The starting design is an antibody Fv, a pair of VH and VL domains, with no well-defined position on its target, the CARD domain of human caspase recruitment domain-containing protein 9 (CARD9). Every structure here is a model, and every statement about binding is a prediction drawn from a modeled interface rather than a measurement.

Target sequence: NDDECWSVLEGFRVTLTSVIDPSRITPYLRQCKVLNPDDEEQVLSDPNLVIRKRKVGVLLDILQRTGHKGYVAFLESLELYYPQLYKKVTGKE

Starting design: VH: QVQLVQSGAEVKKPGSSVKVSCKASGGTFLNKAISWVRQAPGQGLEYLGWIVLDSGTTKYNEKFKGRVTITADKSTSTAYMELSSLRSEDTAVYYCAREKVVEEVIVPPFKYWGQGTMVTVSS VL: DVVMTQSPLSLPVTLGQPASISCRSSQSLLDSYGDTLLYWFQQRPGQSPRRLIYKGSIRSSGVPDRFSGSGSGTDFTLKISRVEAEDVGVYYCMQAIQFPYTFGQGTKLEIK

Folding the sequences together gives this model.
Amino acid sequence: NDDECWSVLEGFRVTLTSVIDPSRITPYLRQCKVLNPDDEEQVLSDPNLVIRKRKVGVLLDILQRTGHKGYVAFLESLELYYPQLYKKVTGKE
Amino acid sequence: QVQLVQSGAEVKKPGSSVKVSCKASGGTFLNKAISWVRQAPGQGLEYLGWIVLDSGTTKYNEKFKGRVTITADKSTSTAYMELSSLRSEDTAVYYCAREKVVEEVIVPPFKYWGQGTMVTVSS
Amino acid sequence: DVVMTQSPLSLPVTLGQPASISCRSSQSLLDSYGDTLLYWFQQRPGQSPRRLIYKGSIRSSGVPDRFSGSGSGTDFTLKISRVEAEDVGVYYCMQAIQFPYTFGQGTKLEIK
């Protein structure tokens, strides 16, 4: 069940929002077509999103709306840029 | 799991060309590249170049000065490496490896390697 | 090209003893995000290379915790805390900071 995948990630939300710099991963997510330019601008450039944790929170909410496709792309971005976090979330490499 | 299967061993004469294939299966197909590396008998590893599977964008080690051509068929998820004007020092095992791509630049995990293809160049 | 220099090139080790392999690069392998773009590979006799360590210190899945990578800047070390028989093979460091990616000469680990 694709919704189960996102439920697992929700258990790590505090860790994800505190560790991730969204500007590192949004280029990959845009390439995967799970993040459009308007959403990317919202995450990175909205003057009302001052704190990194809020930016990552908004990013996660946007990606969750894409279902399994966003889940896969997000994990791939973690494998690339945050491999220790990837191992923690997936229980594997 | 991602799996890379290469074509079989080849014996070639100097001056000829060889074309080695590398078929990728498993995992997602988007934003991936295939790298090529060789290893002469008893020697270390030498990087040849890469191709982005979606776009066909390539990058080559200048050492090979246009003798290497890397291509891909994205419908079969297969990359090809062709080395021309073969010399005895081109005798090596040729490996492919799967990479990830961000903004047309590979981000090499070097996690998945093919089994290798022995190419022997003898006069 | 970035030159990668390994030492020793031959490393005979007694079973159960530690082993240490050094790798030095001709320039810093630190990228703008603070990642160290150094990889360690193991090649057992007759096999393809296998990634052991990536980004300087991160162990690949399925790699025993007796393997560890450390170092920074231009000096790097792969350590095996207790060598086992299956560790026989050649170990390579590789840099991924600058194309073409380049490998060290290899260190052949043998049981004496």
């Amino acid at each position: 069940n694709d919704d189960e995948c996102w439920s697992v990630l929700e258990g790590f939300r505090v860790t994800l929002t505190s560790v991730i710099d969204p500007s590192r991963i949004t280029p990959y997510l845009r390439q995967c077509k799970v993040l459009n330019p308007d959403d990317e601008e919202q995450v990175l450039s909205d003057p009302n999103l001052v704190i990194r944790k809020r930016k990552v929170g908004v990013l996660l909410d946007i990606l969750q709306r894409t279902g399994h496709k966003g889940y896969v792309a997000f994990l791939e971005s973690l494998e690339l840029y945050y491999p220790q976090l990837y191992k923690k979330v997936t229980g594997k490499e | 799991q991602v799996q890379l299967v290469q074509s079989g061993a080849e014996v070639k004469k100097p001056g000829s060309s060889v074309k080695v294939s590398c078929k990728a299966s498993g995992g997602t197909f988007l934003n991936k590249a295939i790298s090529w590396v060789r290893q002469a008998p008893g020697q270390g590893l030498e990087y040849l170049g890469w191709i982005v599977l979606d776009s066909g964008t390539t990058k080559y080690n200048e050492k090979f000065k246009g003798r290497v051509t890397i291509t891909a068929d994205k419908s079969t998820s297969t990359a090809y490496m062709e080395l021309s004007s073969l010399r005895s020092e081109d005798t090596a095992v040729y490996y492919c490896a799967r990479e990830k791509v961000v903004e047309e630049v590979i981000v090499p995990p070097f996690k998945y390697w093919g089994q290798g293809t022995m190419v022997t160049v003898s006069s | 090209d970035v030159v990668m220099t390994q030492s020793p090139l031959s490393l005979p080790v007694t079973l159960g003893q530690p082993a240490s392999i050094s790798c030095r690069s001709s320039q810093s392998l630190l990228d703008s995000y603070g990642d160290t773009l150094l990889y360690w590979f193991q090649q057992r006799p007759g096999q393809s290379p296998r990634r052991l360590i990536y980004k300087g210190s991160i162990r690949s899945s399925g790699v025993p915790d007796r393997f560890s990578g450390s170092g920074s800047g231009t000096d790097f070390t792969l350590k095996i805390s207790r060598v086992e028989a299956e560790d026989v093979g050649v170990y390579y460091c590789m840099q991924a900071i600058q194309f073409p990616y380049t490998f060290g000469q290899g260190t052949k680990l043998e049981i004496k």

Residues are numbered sequentially along each chain, not by an antibody scheme, and binder residues are marked VH or VL. Each mutant is compared with the parent sequence, the best design up to that point.

## Mutant 1: VL Tyr33Glu

VL Tyr33Glu ranks as poorly as the starting design. The mutation replaces an aromatic ring in CDR-L1 with a carboxylate, but neither version docks reliably enough for contacts to be assigned. The parent sequence is unchanged.

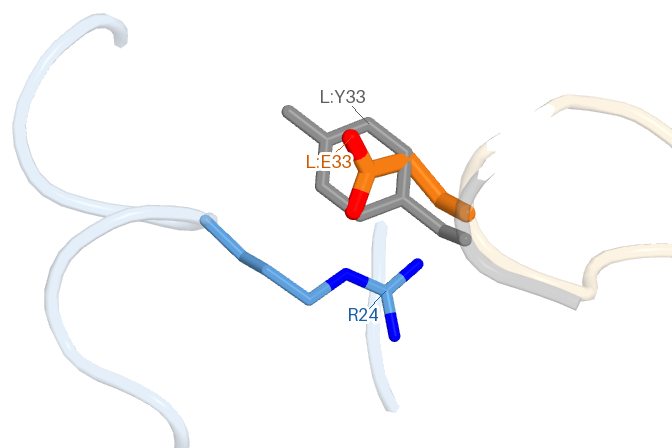
VL Tyr33Glu is shown with target Arg24, with the old side chain in gray, the new one in orange and the target residue in blue. Here and below, any dashes link polar atoms that lie close in one sampled model; only those that persist from model to model count as bonds in the text.

## Mutant 2: VH Lys32Tyr + VL Tyr33Asp

VH Lys32Tyr + VL Tyr33Asp leaves the ranking equally low. CDR-H1 trades a positive charge for a ring, and CDR-L1 receives a shorter acid than before. The Fv still has no settled position, and neither mutation is kept.

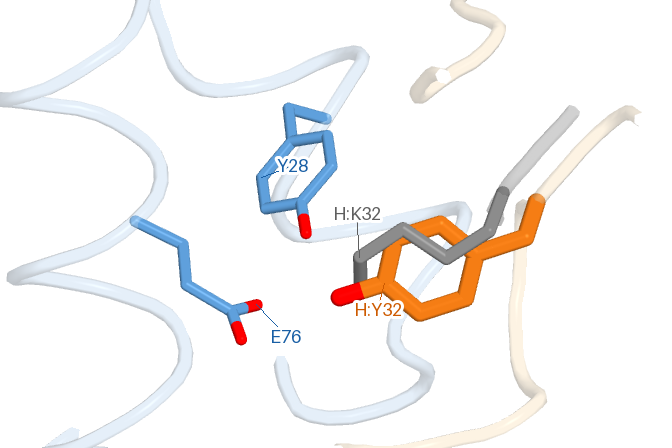
VH Lys32Tyr is shown with target Tyr28 and Glu76.

## Mutant 3: VH Lys100Pro + VL Tyr33Asp

The pair VH Lys100Pro + VL Tyr33Asp ranks level with the starting design. Proline removes a charge from CDR-H3 and restricts its backbone, but no defined interface emerges, and the pair is set aside.

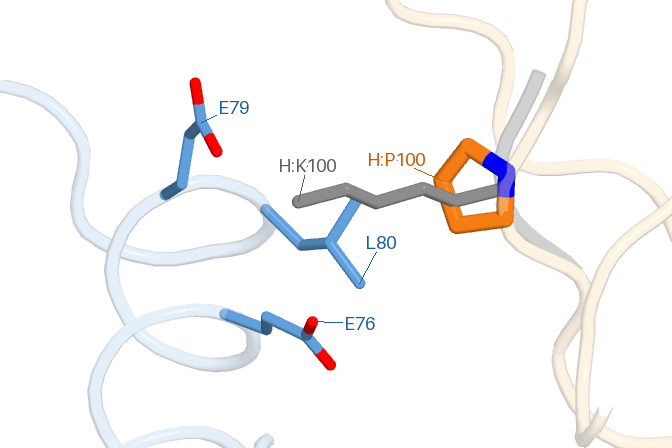
VH Lys100Pro is shown with target Glu76, Glu79 and Leu80.

## Mutant 4: VH Glu99Met + VL Tyr33Asp

With VH Glu99Met + VL Tyr33Asp, the design ranks just as low, and the parent sequence stands. Methionine replaces an acid near the base of CDR-H3 with a flexible nonpolar chain, yet the placement remains uncertain. An acid at VL position 33 has not been enough in any of these settings.

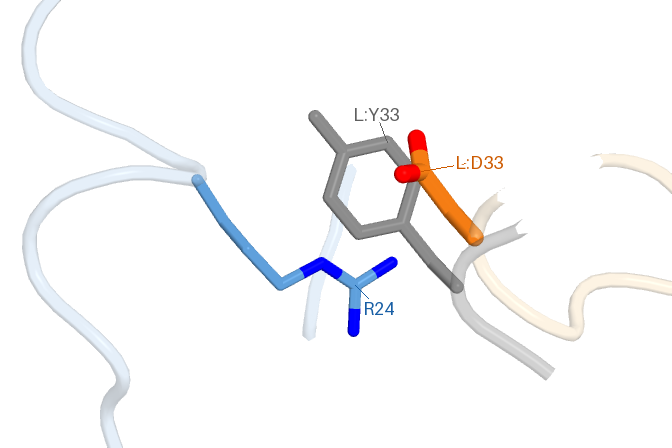
VL Tyr33Asp is shown with target Arg24.

## Mutant 5: VH Thr28Ile + VH Lys100Leu

VH Thr28Ile + VH Lys100Leu ranks higher and becomes the parent sequence. The Fv now adopts a defined pose. In CDR-H1, VH Ile28 rests against target His68 and Val72, while in CDR-H3, VH Leu100 meets target Tyr28 and Leu80.

Both mutations bring nonpolar side chains to the target surface. Leucine plausibly covers the aromatic and aliphatic patch without the cost of burying lysine's charge, and it reaches farther than proline. Because the mutations arrive together, neither can take the credit alone.

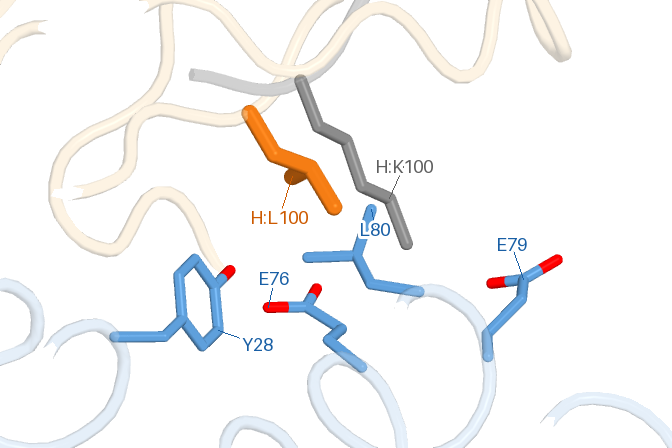
VH Lys100Leu is shown with target Tyr28, Glu76, Glu79 and Leu80.

## Mutant 6: VH Ile28His + VH Val101Gln

VH Ile28His + VH Val101Gln ranks far lower and is dropped. In the parent sequence, VH Ile28 lies on target His68 and Val72, and VH Val101 grazes target Tyr28 and Gln31. With more polar residues at both positions, the defined pose is lost. Poorer nonpolar packing or an altered CDR-H3 shape could be responsible, and the two cannot be separated here.

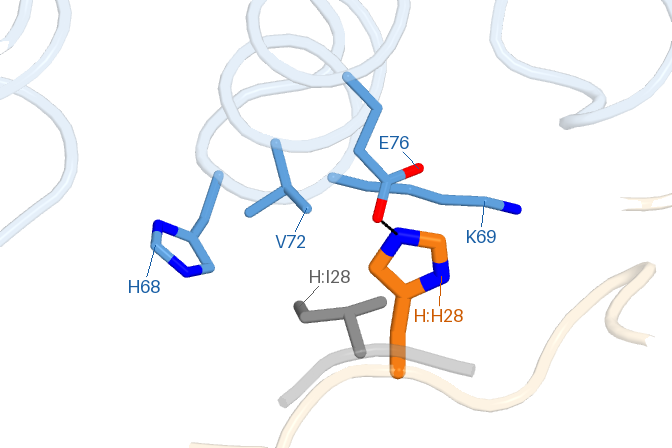
VH Ile28His is shown with target His68, Lys69, Val72 and Glu76.

## Mutant 7: VH Ile28Trp + VL Ile58Asp

Combining VH Ile28Trp + VL Ile58Asp leaves the ranking about the same. The large ring of VH Trp28 contacts target Cys32 and Lys69 instead of His68 and Val72. In CDR-L2, VL Asp58 keeps the isoleucine's contact with target Pro83 and adds a hydrogen bond to target Gln84.

Other contacts appear too, including a hydrogen bond from VH Lys32 to target Tyr28, but they bring no net predicted gain. Both positions may be tolerant, or the effects may cancel. Neither mutation is carried forward.

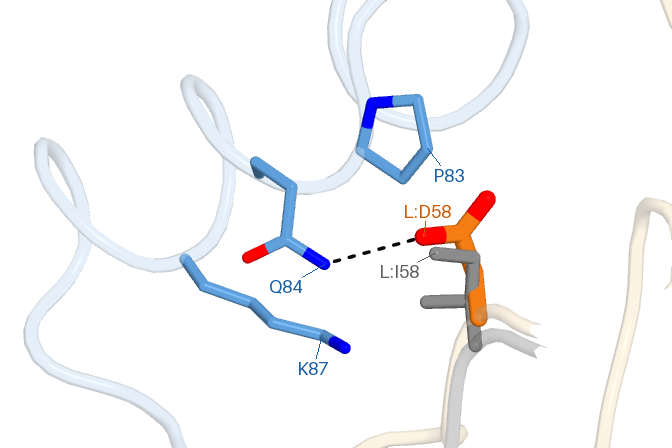
VL Ile58Asp is shown with target Pro83, Gln84 and Lys87.

## Mutant 8: VL Arg59Tyr

VL Arg59Tyr ranks roughly even with the parent sequence, which is retained. The CDR-L2 arginine makes a backbone hydrogen bond with target Lys87, whereas tyrosine only brushes target Lys87 and Lys92. Elsewhere, VH Asn31 and VH Lys32 gain hydrogen bonds to target Gln31 and Tyr28, respectively, while VH Glu103 loses its salt bridge to target Arg30. These and other exchanges appear to balance.

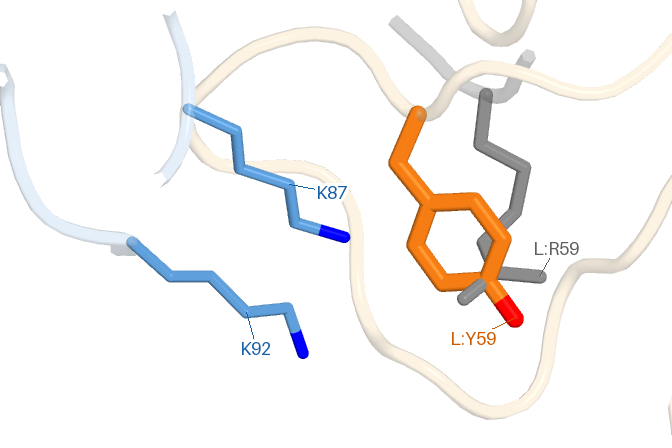
VL Arg59Tyr is shown with target Lys87 and Lys92.

## Mutant 9: VH Ile106Val + VH Pro109Asn

With VH Ile106Val + VH Pro109Asn, the design ranks higher, and both CDR-H3 mutations are kept. VH position 106 makes no lasting target contact before or after. VH Pro109 makes none either, but the asparagine forms a hydrogen bond with target Glu79, an acid well suited to an amide donor.

The pose also shifts. VH Val102 gains contact with target Leu80, and VL Tyr54 bonds to the backbone of target Glu79, while the salt bridges from VH Glu103 to target Arg30 and from VH Lys111 to target Glu79 disappear. The asparagine's bond is a plausible source of the gain, although either mutation might also reshape the loop.

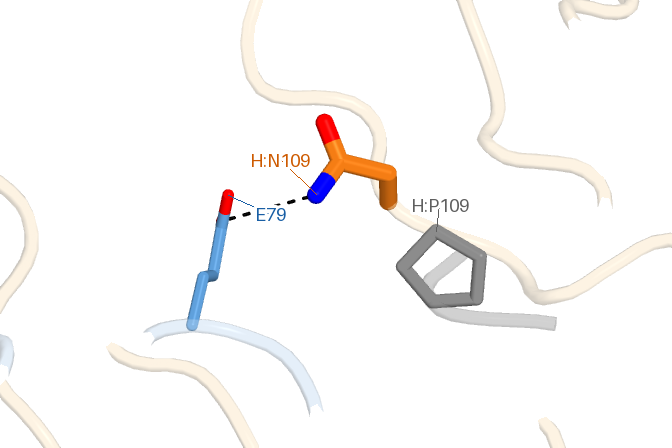
VH Pro109Asn is shown with target Glu79.

## Mutant 10: VH Leu30Ser

VH Leu30Ser ranks higher and joins the parent sequence. The CDR-H1 leucine lies against Lys33 in a target loop, whereas serine only skims target Gln31 and Lys33. The reduced contact does not itself explain the gain. One possibility is that a small polar residue fits more easily beside this polar stretch of the target.

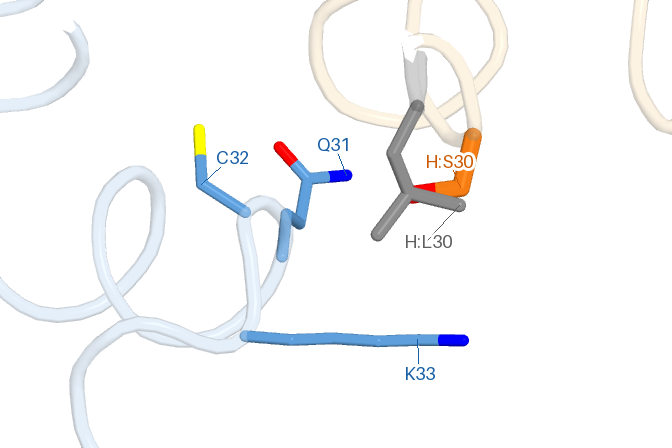
VH Leu30Ser is shown with target Gln31, Cys32 and Lys33.

## Mutant 11: VL Tyr54Ile

The framework mutation VL Tyr54Ile ranks slightly higher and is carried forward. Tyrosine contacts target Glu79 and Tyr86 and hydrogen-bonds to the Glu79 backbone; isoleucine keeps only the packing against Glu79.

Its neighbors appear to compensate. VL Lys55 takes over the bond to that backbone, VL Arg51 bonds to target Tyr86, and VL Ile58 gains contact with target Gln84. The smaller side chain may let them approach more closely.

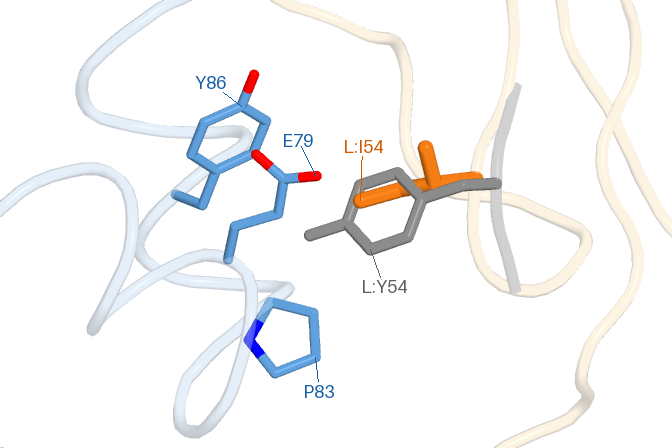
VL Tyr54Ile is shown with target Glu79, Pro83 and Tyr86.

## Mutant 12: VH Ser30Gln

VH Ser30Gln sends the design far lower in the ranking, so serine stays. Although serine makes only glancing contact with target Gln31 and Lys33, glutamine leaves the Fv without a reliable pose. Serine thus outranks both a larger nonpolar residue and a larger polar one, which suggests that size matters here. The contacts do not show why glutamine is so disruptive.

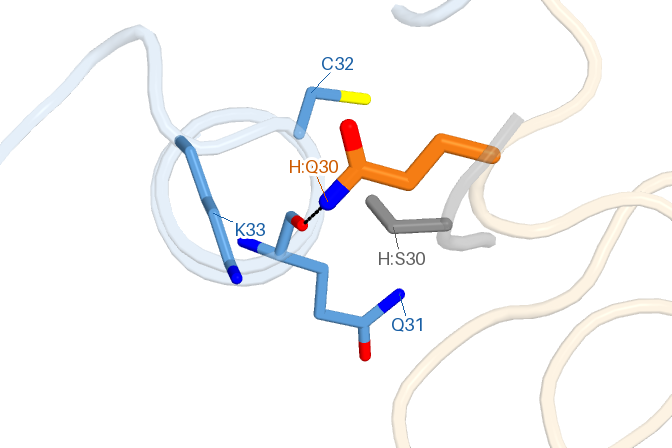
VH Ser30Gln is shown with target Gln31, Cys32 and Lys33.

## Mutant 13: VL Ile54Lys

VL Ile54Lys ranks far lower and is not kept. Isoleucine sits against target Glu79, so lysine might seem to offer a salt bridge, yet the mutant has no dependable placement. VL Arg51 and VL Lys55 already engage that residue, and another positive charge may be costly to bury beside them. This would fit the tolerance for uncharged tyrosine and isoleucine.

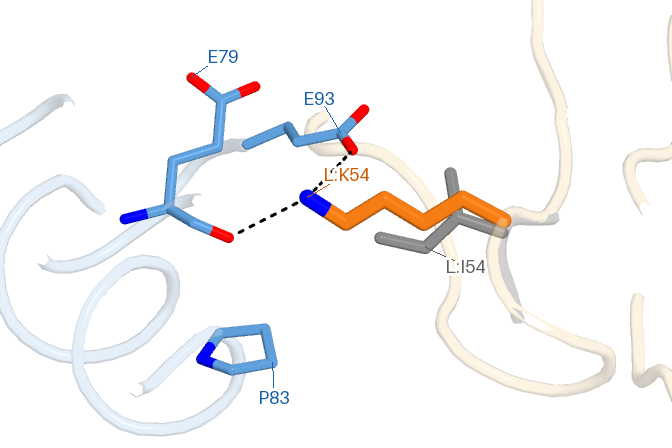
VL Ile54Lys is shown with target Glu79, Pro83 and Glu93, with the old binder superimposed on the new pose.

## Mutant 14: VH Asn109Ile

With VH Asn109Ile, the design ranks far lower, and asparagine is retained. The isoleucine side chain cannot hydrogen-bond to target Glu79 and only grazes target Leu80. As the pose shifts, VH Arg98 loses its salt bridge to target Glu76, VH Ile28 leaves target Lys69, and VH Val102 leaves target Tyr28.

VH Lys111 regains its salt bridge to target Glu79 and bonds to target Tyr86, without making up the loss. This single mutation supports the inference that the asparagine helps hold the favored pose.

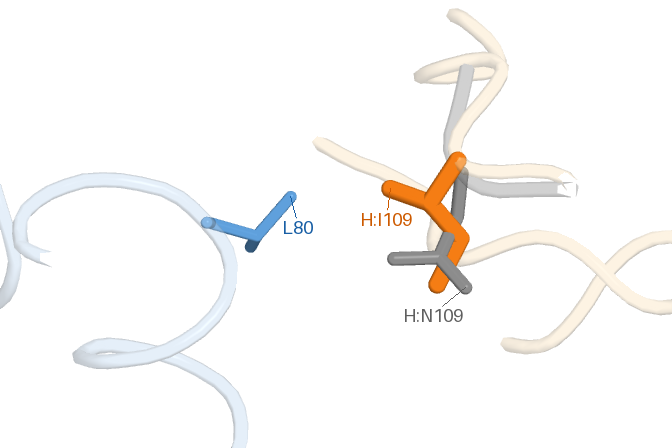
VH Asn109Ile is shown with target Leu80, with the old binder superimposed on the new pose.

## The final design and its interface

The best of the series is mutant 11, which ranks far higher than the starting design and has a predicted interface of moderate confidence. It carries VH Thr28Ile + VH Leu30Ser + VH Lys100Leu + VH Ile106Val + VH Pro109Asn + VL Tyr54Ile.

Final design: VH: QVQLVQSGAEVKKPGSSVKVSCKASGGIFSNKAISWVRQAPGQGLEYLGWIVLDSGTTKYNEKFKGRVTITADKSTSTAYMELSSLRSEDTAVYYCARELVVEEVVVPNFKYWGQGTMVTVSS VL: DVVMTQSPLSLPVTLGQPASISCRSSQSLLDSYGDTLLYWFQQRPGQSPRRLIIKGSIRSSGVPDRFSGSGSGTDFTLKISRVEAEDVGVYYCMQAIQFPYTFGQGTKLEIK

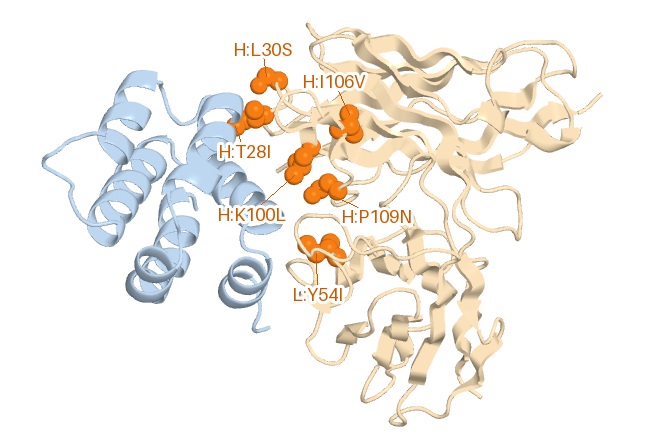
The whole final complex is shown with the target in pale blue, the binder in pale orange and the side chains that differ from the start as orange spheres.

The predictions favor a binder that covers target Leu80 and Tyr28 with aliphatic side chains. VH Leu100, Val102 and Val107 gather on the leucine, and VH Val102 also reaches the tyrosine. Further packing comes from VH Ile28 on target Lys69 and from VL Ile58 on the target helix spanning Pro83 to Lys87, although these two positions jointly accept tryptophan and aspartate.

The target's acids call for well-placed polar partners. Target Glu76 pairs with VH Lys32 and VH Arg98, while target Glu79 takes a salt bridge from VL Arg51, a hydrogen bond from VH Asn109 and packing from VL Ile54. Backbone hydrogen bonds link VH Val101 and VH Glu103 to target Gln31, and nearby a small serine is preferred at VH position 30.

The predictions disfavor longer side chains at VH position 30, especially glutamine, as well as lysine at VL position 54, a nonpolar replacement for VH Asn109, and the polar pair VH His28 and VH Gln101. They favor a nonpolar core with matched polar partners around it over simply adding contacts or charges.